Side-chain changes in a nanobody designed against a putative polyhydroxyalkanoic acid system protein

The target is a putative polyhydroxyalkanoic acid system protein from Atopomonas.

Target sequence, possibly a single domain of the protein: MAIRIERDHALGLDEARNRAEQLAAKLAQKFDVRYRWEGNTLQFKRSGVDGKIDVAEHRIALFMSLGLMLAPLAGTIRGEIEKTLDQWLEE

Starting nanobody (VHH), numbered sequentially rather than by an antibody scheme: EVQLVESGGGLVQAGGSLRLFCAASGFTISEYVTAWLRQAPGKRREWVALILINGNTFYADSVKDRFTISRDNAKNTVSLQMNSLKPEDTAIYFCARPKNLDDYLWGQGTQVTVSS

All structures and binding effects described here are computed estimates, which only experiment could confirm.

1. As a variant of the starting design, the first baseline, the mutant with p.Leu50Ala and p.Leu52Phe is predicted to be a weaker binder. In the baseline's CDR2, Leu50 rests against target Leu73, and Leu52 against target Phe31 and Asp32. The mutant cannot be placed reliably on the target. Alanine may leave a gap, or phenylalanine may crowd its neighbours, but the two effects cannot be separated. Neither change is kept.

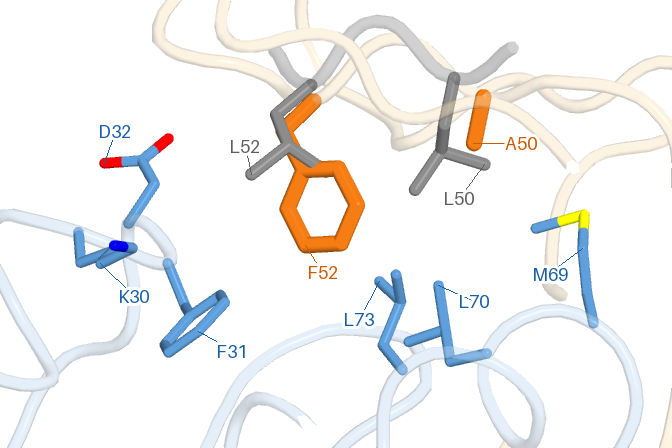
Binder changes p.Leu50Ala and p.Leu52Phe, with old side chains in gray, new ones in orange, and target residues, including Phe31, Asp32 and Leu73, in blue. In every panel, a dashed line is a polar contact in that particular model; a bond that most other predictions lack is treated as absent in the text.

2. The mutant p.Leu101Phe, assessed against the target, shows a predicted gain in affinity. In CDR3, Leu101 lies over target Gly48 and Gly67 and forms a backbone-to-backbone hydrogen bond with target Leu68. Phenylalanine preserves these interactions and also reaches target Leu66. Glycines leave the main chain exposed, and a flat ring probably covers such a surface better than a branched side chain does. This mutant becomes the baseline.

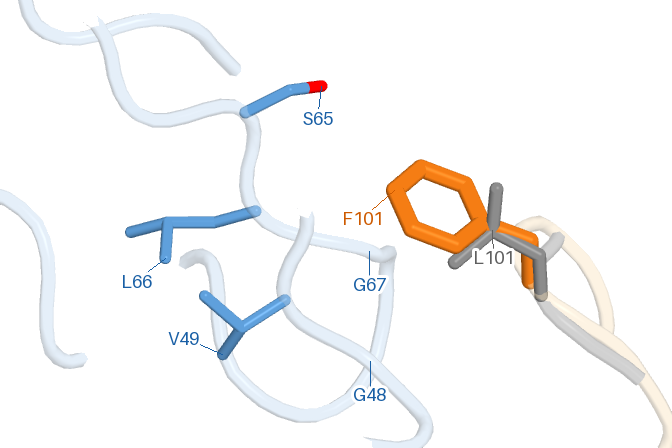
Binder change p.Leu101Phe, with target Gly48, Val49, Ser65, Leu66 and Gly67.

3. Combining p.Phe101Ile with p.Tyr104Glu makes predicted binding weaker. The changes remove the ring over the target's glycines and also CDR3 Tyr104, which lies against target Leu68 and Met69 and hydrogen-bonds to the Leu68 backbone. No dependable model of the complex emerges. Lost aromatic packing and a carboxylate beside nonpolar residues are both plausible causes, and the baseline stands.

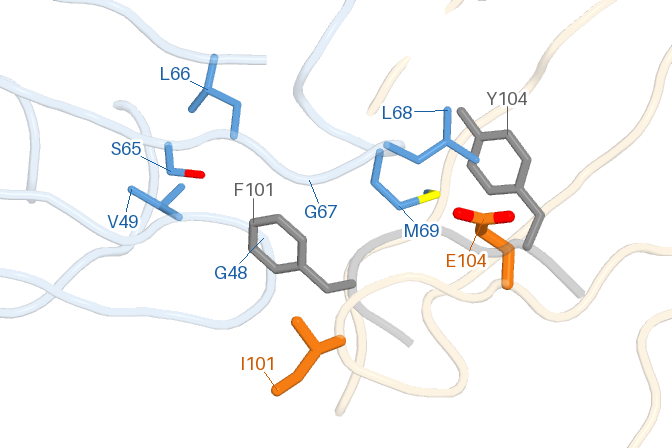
Binder changes p.Phe101Ile and p.Tyr104Glu, near target Gly48, Gly67, Leu68 and Met69.

4. In terms of computed binding, the mutant with p.Pro98Leu and p.Phe101Asp is severely impaired. In the baseline, CDR3 Pro98 touches target Met69, while Phe101 covers target Gly48, Leu66 and Gly67. The mutant's position is uncertain, but aspartate is short and costly to remove from water, so it probably substitutes poorly for the ring. The part played by Leu98 is unknown, and both changes are dropped.

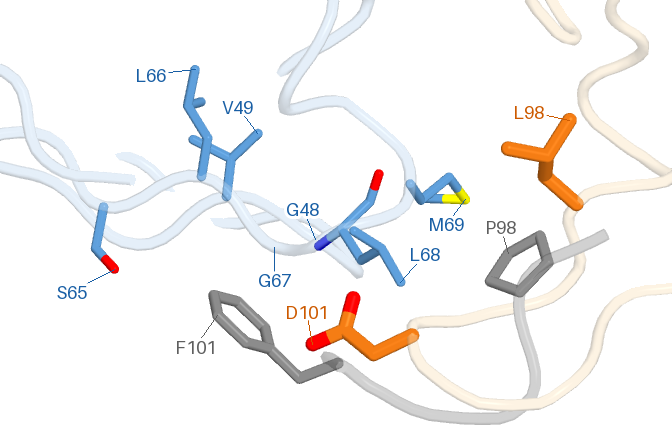
Binder changes p.Pro98Leu and p.Phe101Asp, with target Gly48, Leu66, Gly67 and Met69.

5. Binding is evaluated for p.Leu52Lys with p.Phe101Ile, and the pair is predicted to hurt it greatly. A charged side chain replaces the leucine beside target Phe31 and Asp32, while CDR3 again loses the ring over the glycines. Lysine could in principle pair with target Asp32, but there is no trustworthy structure to support this. Disturbing nonpolar packing in both loops may account for the loss. The baseline is retained.

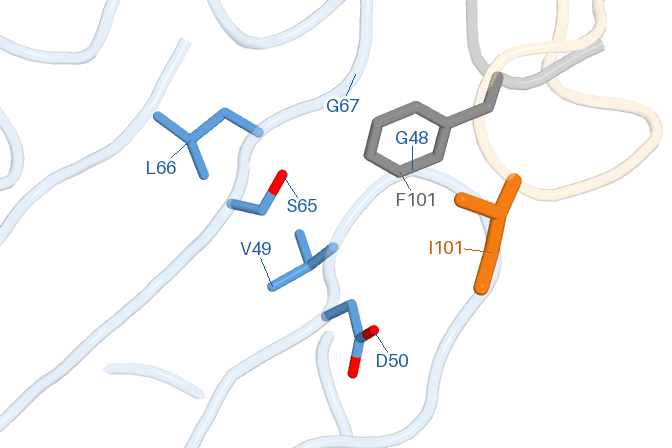
Binder change p.Phe101Ile, beside target Gly48, Val49, Leu66 and Gly67.

6. Relative to the baseline, the mutant with p.Asn56Val and p.Asp102His is expected to be a much weaker binder. CDR2 Asn56 hydrogen-bonds to the backbone of target Gln29 and Lys30, near the end of a helix, whereas CDR3 Asp102 only grazes target Gly67 and Leu68. Valine's side chain cannot form such bonds, which suggests a cause, although the mutant's contacts are unresolved and histidine may contribute. Neither change is carried forward.

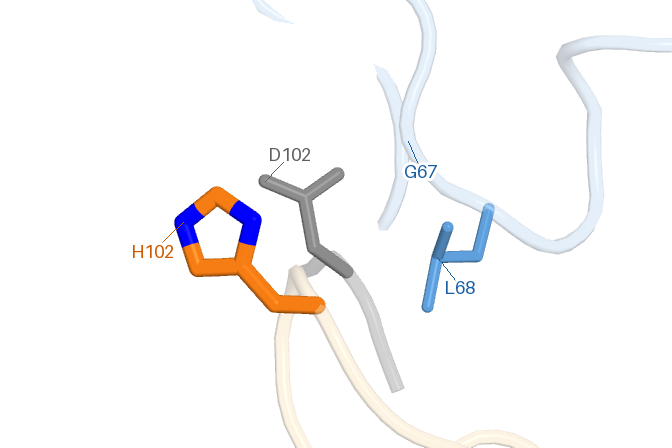
Binder change p.Asp102His, with target Gly67 and Leu68.

7. The mutant carrying p.Ala96Gly and p.Phe101Pro shows a computed loss in affinity. CDR3 Ala96 has only marginal contact with target Met69, while Phe101 provides both packing and the main-chain bond to target Leu68. Proline lacks an amide hydrogen and restricts the backbone, and glycine loosens it, so either could distort the loop. Without a reliable complex this remains conjecture. The baseline stays.

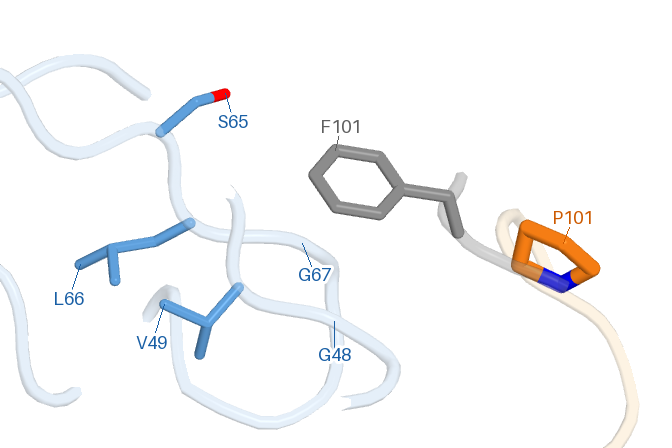
Binder change p.Phe101Pro, near target Gly48, Ser65, Leu66 and Gly67.

8. The change p.Leu50Met makes essentially no difference to predicted binding. In this baseline, binder Leu50 meets target Met69 and Leu73, and methionine keeps only the Leu73 contact. A flexible nonpolar side chain of similar size appears to serve about as well as leucine here. With no advantage to methionine, Leu50 remains.

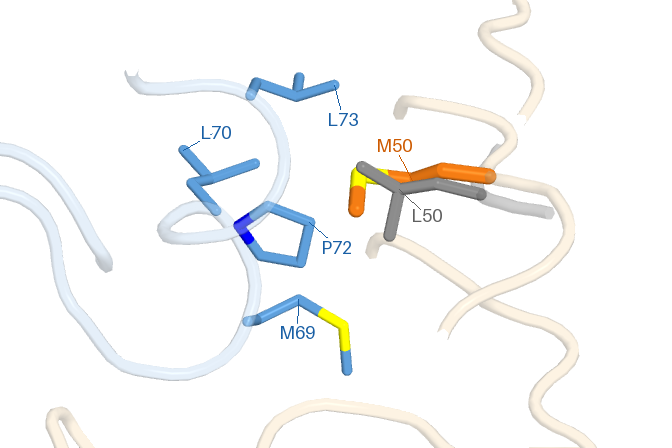
Binder change p.Leu50Met, with target Met69, Leu70, Pro72 and Leu73.

9. In modelled binding, the p.Ile53Val mutant is effectively unchanged. This CDR2 residue hydrogen-bonds to target Asp32 through its backbone, an interaction that survives the shortening of the side chain. Valine also settles against target Arg46, but the added contact brings no evident benefit, and the change is not adopted.

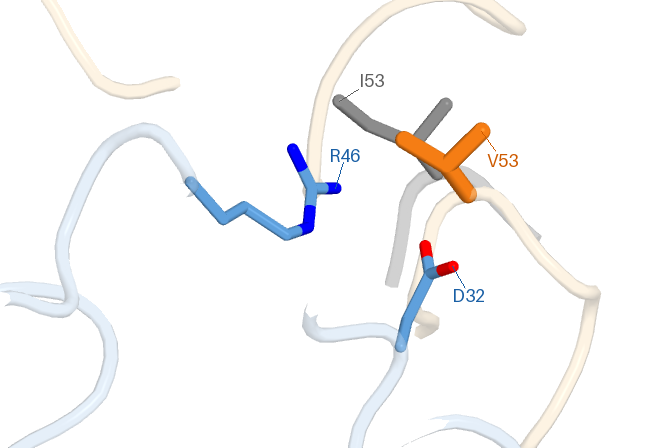
Binder change p.Ile53Val, with target Asp32 and Arg46.

10. Evaluated together, p.Asp103Trp and p.Tyr104Trp neither help nor hurt predicted binding. CDR3 Asp103 only brushes target Leu68, and tryptophan there finds no lasting partner. Binder Trp104 still lies against target Leu68 and Met69 but lacks tyrosine's hydrogen bond to the Leu68 backbone. The larger rings thus engage no new part of the target, and the baseline is kept.

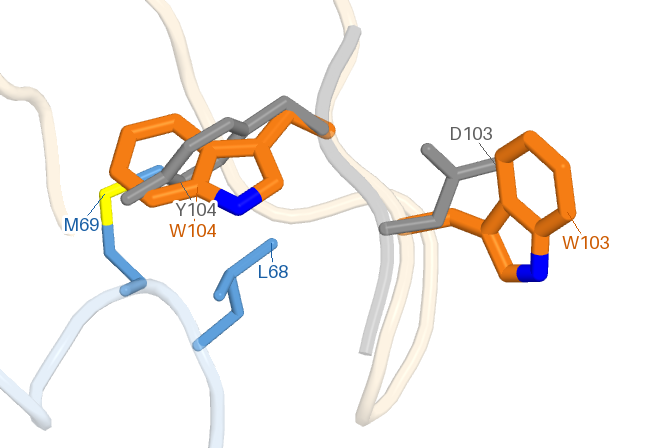
Binder changes p.Asp103Trp and p.Tyr104Trp, beside target Leu68 and Met69.

11. As a variant of the baseline, the mutant with p.Pro98Glu and p.Asp103Glu is predicted to be a stronger binder. Binder Glu98 keeps proline's contact with target Met69 and adds packing and a hydrogen bond with target Ser47. Its methylene groups can lie against a nonpolar neighbour while its carboxylate accepts the bond. Binder Glu103, like the aspartate, scarcely reaches target Leu68. The contacts point to position 98, although neither change is tested alone. Both enter the baseline.

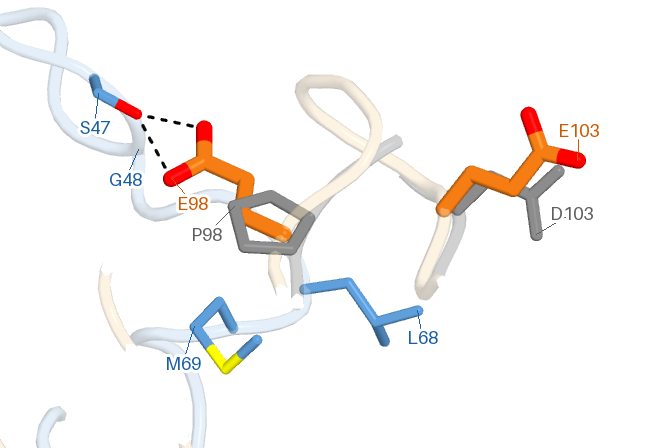
Binder changes p.Pro98Glu and p.Asp103Glu, with target Ser47, Gly48, Leu68 and Met69.

12. Modelled against the target, p.Arg97Val gives a loss in affinity. Arginine and valine at this CDR3 position both make only glancing contact with target Met69, and the differences appear elsewhere. Binder Glu98 loses its hydrogen bond to target Ser47. Binder Phe101 loses its backbone bond to target Leu68, along with a contact it makes with target Ser65 in the current baseline. Arg97 may therefore support the shape of the loop, and it is retained.

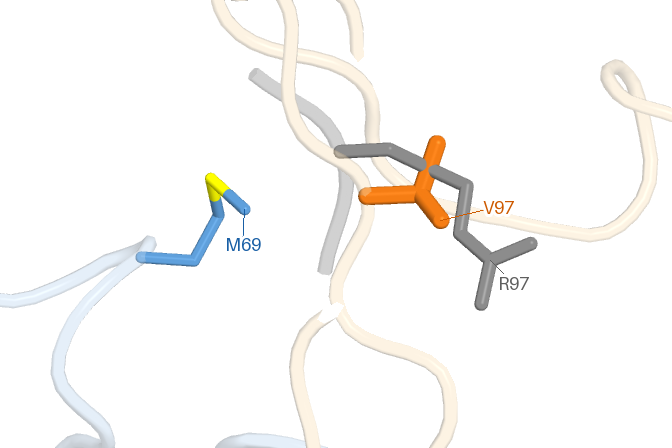
Binder change p.Arg97Val, with target Met69.

13. Together, p.Leu52Arg and p.Phe58Ala make computed binding far weaker. In the baseline's CDR2, Leu52 and Phe58 both press on target Phe31, with Leu52 also meeting target Asp32 and Phe58 meeting target Leu73. The mutant has no well-defined binding position. Adding a charge and removing a ring probably dismantles this hydrophobic cluster, whatever attraction arginine may have for the nearby aspartate. Both changes are discarded.

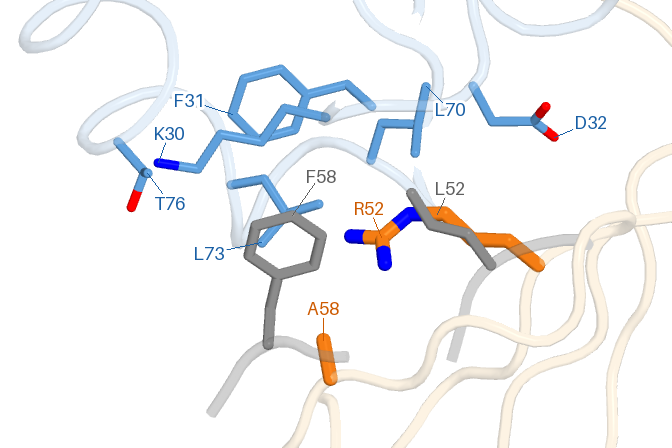
Binder changes p.Leu52Arg and p.Phe58Ala, near target Phe31, Asp32 and Leu73.

14. With respect to predicted binding, the mutant with p.Ile53Tyr and p.Asp102Val is impaired. In the present baseline, Ile53 lies at the fringe of target Asp32 and Arg46, and tyrosine makes fuller contact with Arg46. Binder residue 102 only skims target Leu68, whether it is aspartate or valine. These contacts do not explain the decline, and the baseline holds.

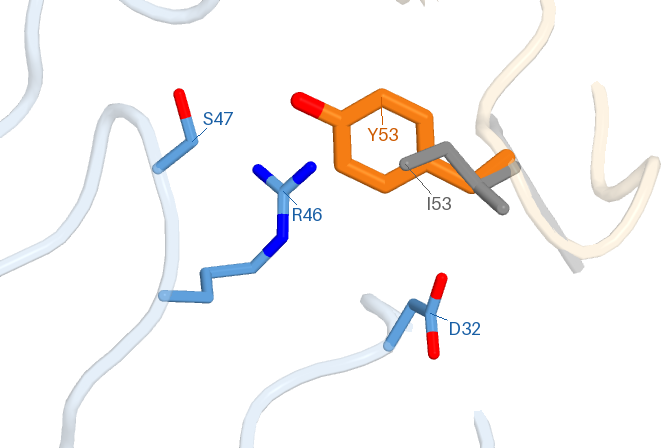
Binder change p.Ile53Tyr, with target Asp32, Arg46 and Ser47.

15. Binding is computed for p.Leu50Phe, and the change hurts it. Binder Leu50 here contacts target Leu73, whereas phenylalanine spreads across target Met69, Pro72 and Leu73. Wider contact is thus no guarantee of a better fit. Since methionine is tolerated at this position, the rigid ring may be too bulky for the available space. Leucine is kept.

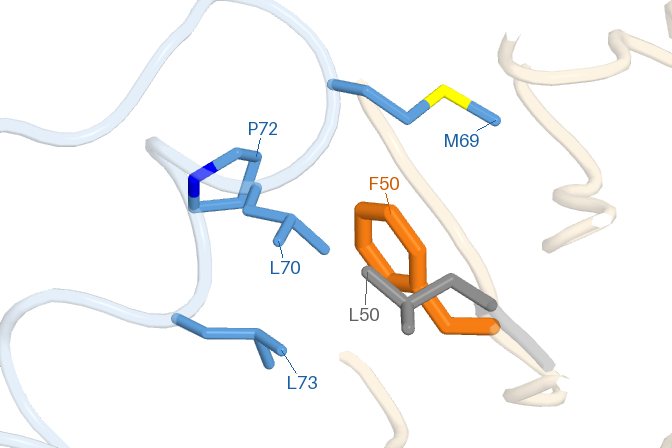
Binder change p.Leu50Phe, beside target Met69, Leu70, Pro72 and Leu73.

16. Compared with the baseline, the p.Tyr104Trp mutant is expected to be a weaker binder. Tryptophan maintains the packing against target Leu68 and Met69 but gives up the hydrogen bond to the Leu68 backbone, and binder Leu50 loses contact with target Leu73. Mutant 10 lacks the same bond at no net cost, so a shift in the wider interface may matter more in this background. The change is not retained.

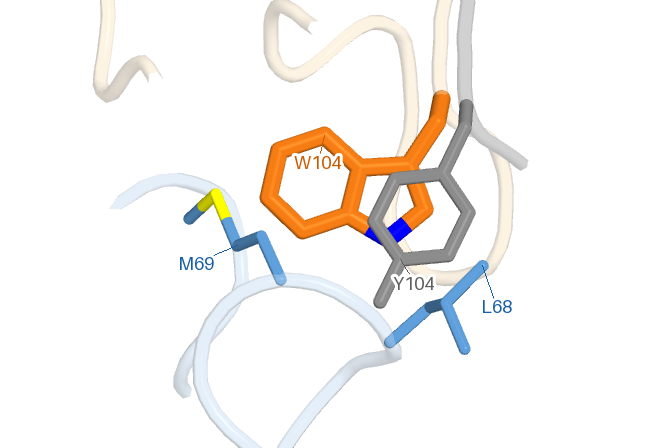
Binder change p.Tyr104Trp, with target Leu68 and Met69.

17. The mutant combining p.Phe58Gln and p.Tyr104Glu shows a large predicted loss in affinity. Binder Phe58 spans target Phe31 and Leu73, and binder Tyr104 covers target Leu68 and Met69. Both rings give way to polar side chains, and no credible bound arrangement results. These nonpolar patches are probably left poorly covered, though the share of each change is unknown. The baseline is unaltered.

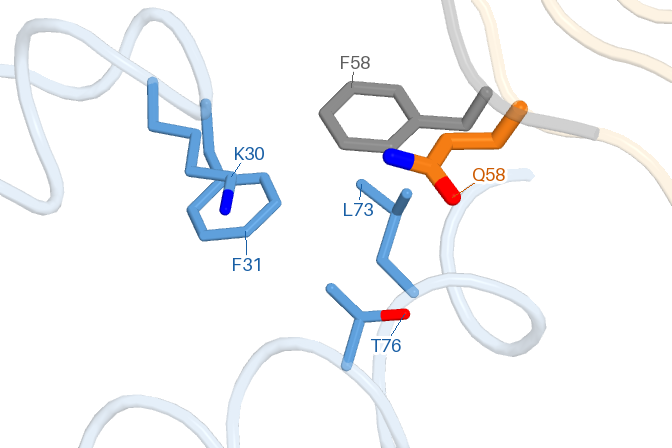
Binder change p.Phe58Gln, with target Lys30, Phe31, Leu73 and Thr76.

18. Pairing p.Ile53Pro with p.Tyr104Arg makes predicted binding stronger. Binder Pro53 sits against target Asp32, which isoleucine hardly reaches. Binder Arg104 forgoes tyrosine's hydrogen bond but still lies along target Leu68 and Met69, and CDR1 Val33 gains contact with target Leu70. Proline may steady CDR2, while arginine's long aliphatic stem may provide packing with its charge left in solvent. Neither can be credited alone, and both join the baseline.

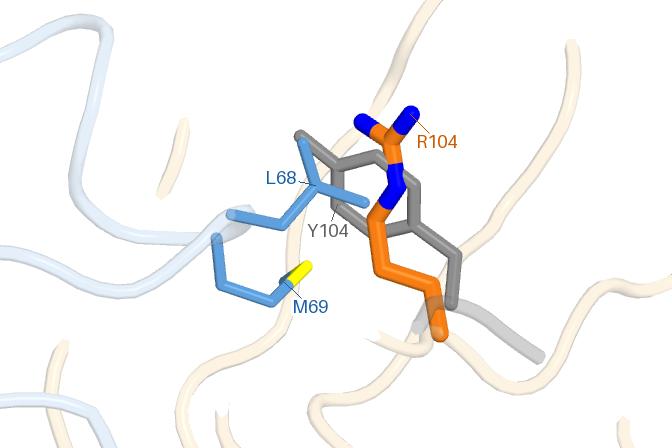
Binder change p.Tyr104Arg, beside target Leu68 and Met69.

19. In modelled binding, the p.Phe101Ile mutant is greatly impaired. Binder Phe101 by now covers target Gly48, Val49, Ser65, Leu66 and Gly67, and holds the backbone bond to target Leu68. Isoleucine keeps only the glycine contacts. Binder Glu98 also loses the salt bridge it now makes with target Arg46, and binder Leu52 parts from target Asp32. A new contact between binder Ala35 and target Met69 does not compensate. This isolated change suggests that the ring helps to seat the whole interface, and Phe101 stays.

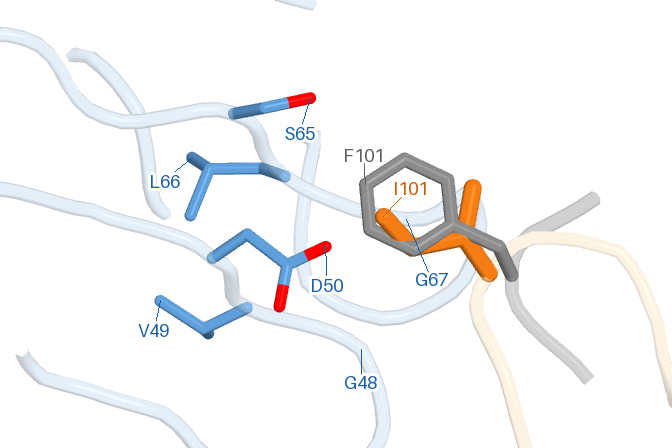
Binder change p.Phe101Ile, with target Gly48, Val49, Asp50, Ser65, Leu66 and Gly67.

The best design overall is mutant 18, which differs from the start by p.Ile53Pro, p.Pro98Glu, p.Leu101Phe, p.Asp103Glu and p.Tyr104Arg. It is predicted to bind far better than the starting nanobody, and its interface is modelled with moderate confidence.

Final sequence: EVQLVESGGGLVQAGGSLRLFCAASGFTISEYVTAWLRQAPGKRREWVALILPNGNTFYADSVKDRFTISRDNAKNTVSLQMNSLKPEDTAIYFCAREKNFDERLWGQGTQVTVSS

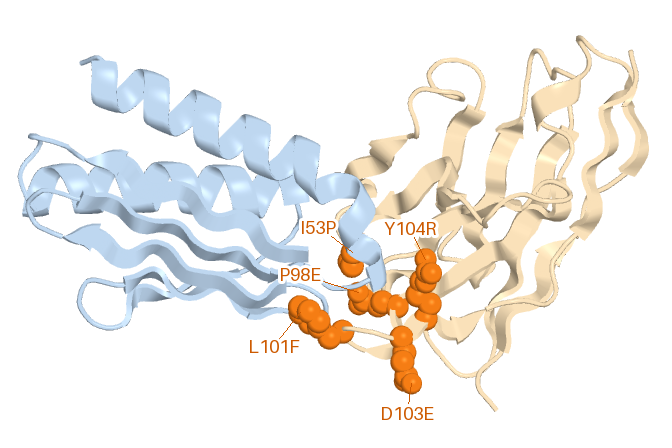
The whole final complex, with the target in pale blue, the binder in pale orange, and side chains that differ from the start as orange spheres.

For this target, the predictions favor a binder that covers the nonpolar surfaces closely and adds polar bonds around them. The clearest preference is for phenylalanine at binder position 101, lying across the target's Gly48–Val49 and Ser65–Gly67 segments with its backbone bonded to target Leu68. Nearby, binder Arg97 appears to support CDR3, Glu98 pairs with target Arg46, and a long side chain at 104 covers target Leu68 and Met69. The support for binder Glu98 and Glu103, and for Pro53 and Arg104, comes only from paired changes.

In CDR2, the predictions favor a medium-sized nonpolar residue at 50, against target Leu73, and keeping Leu52 and Phe58 around target Phe31. Binder Asn54 and Asn56 supply amides that bond to the target backbone around Gln29 and Lys30. Binder Val33 and Trp47, which like Asn54 are never varied, complete the packing on target Met69, Leu70 and Pro72.

Single changes argue against isoleucine at binder position 101, valine at 97 and phenylalanine at 50, and tryptophan at 104 offers no predicted benefit. With less certainty, paired changes argue against aspartate or proline at 101, a positive charge at 52, glutamate at 104, and removal of the amide at 56 or the ring at 58.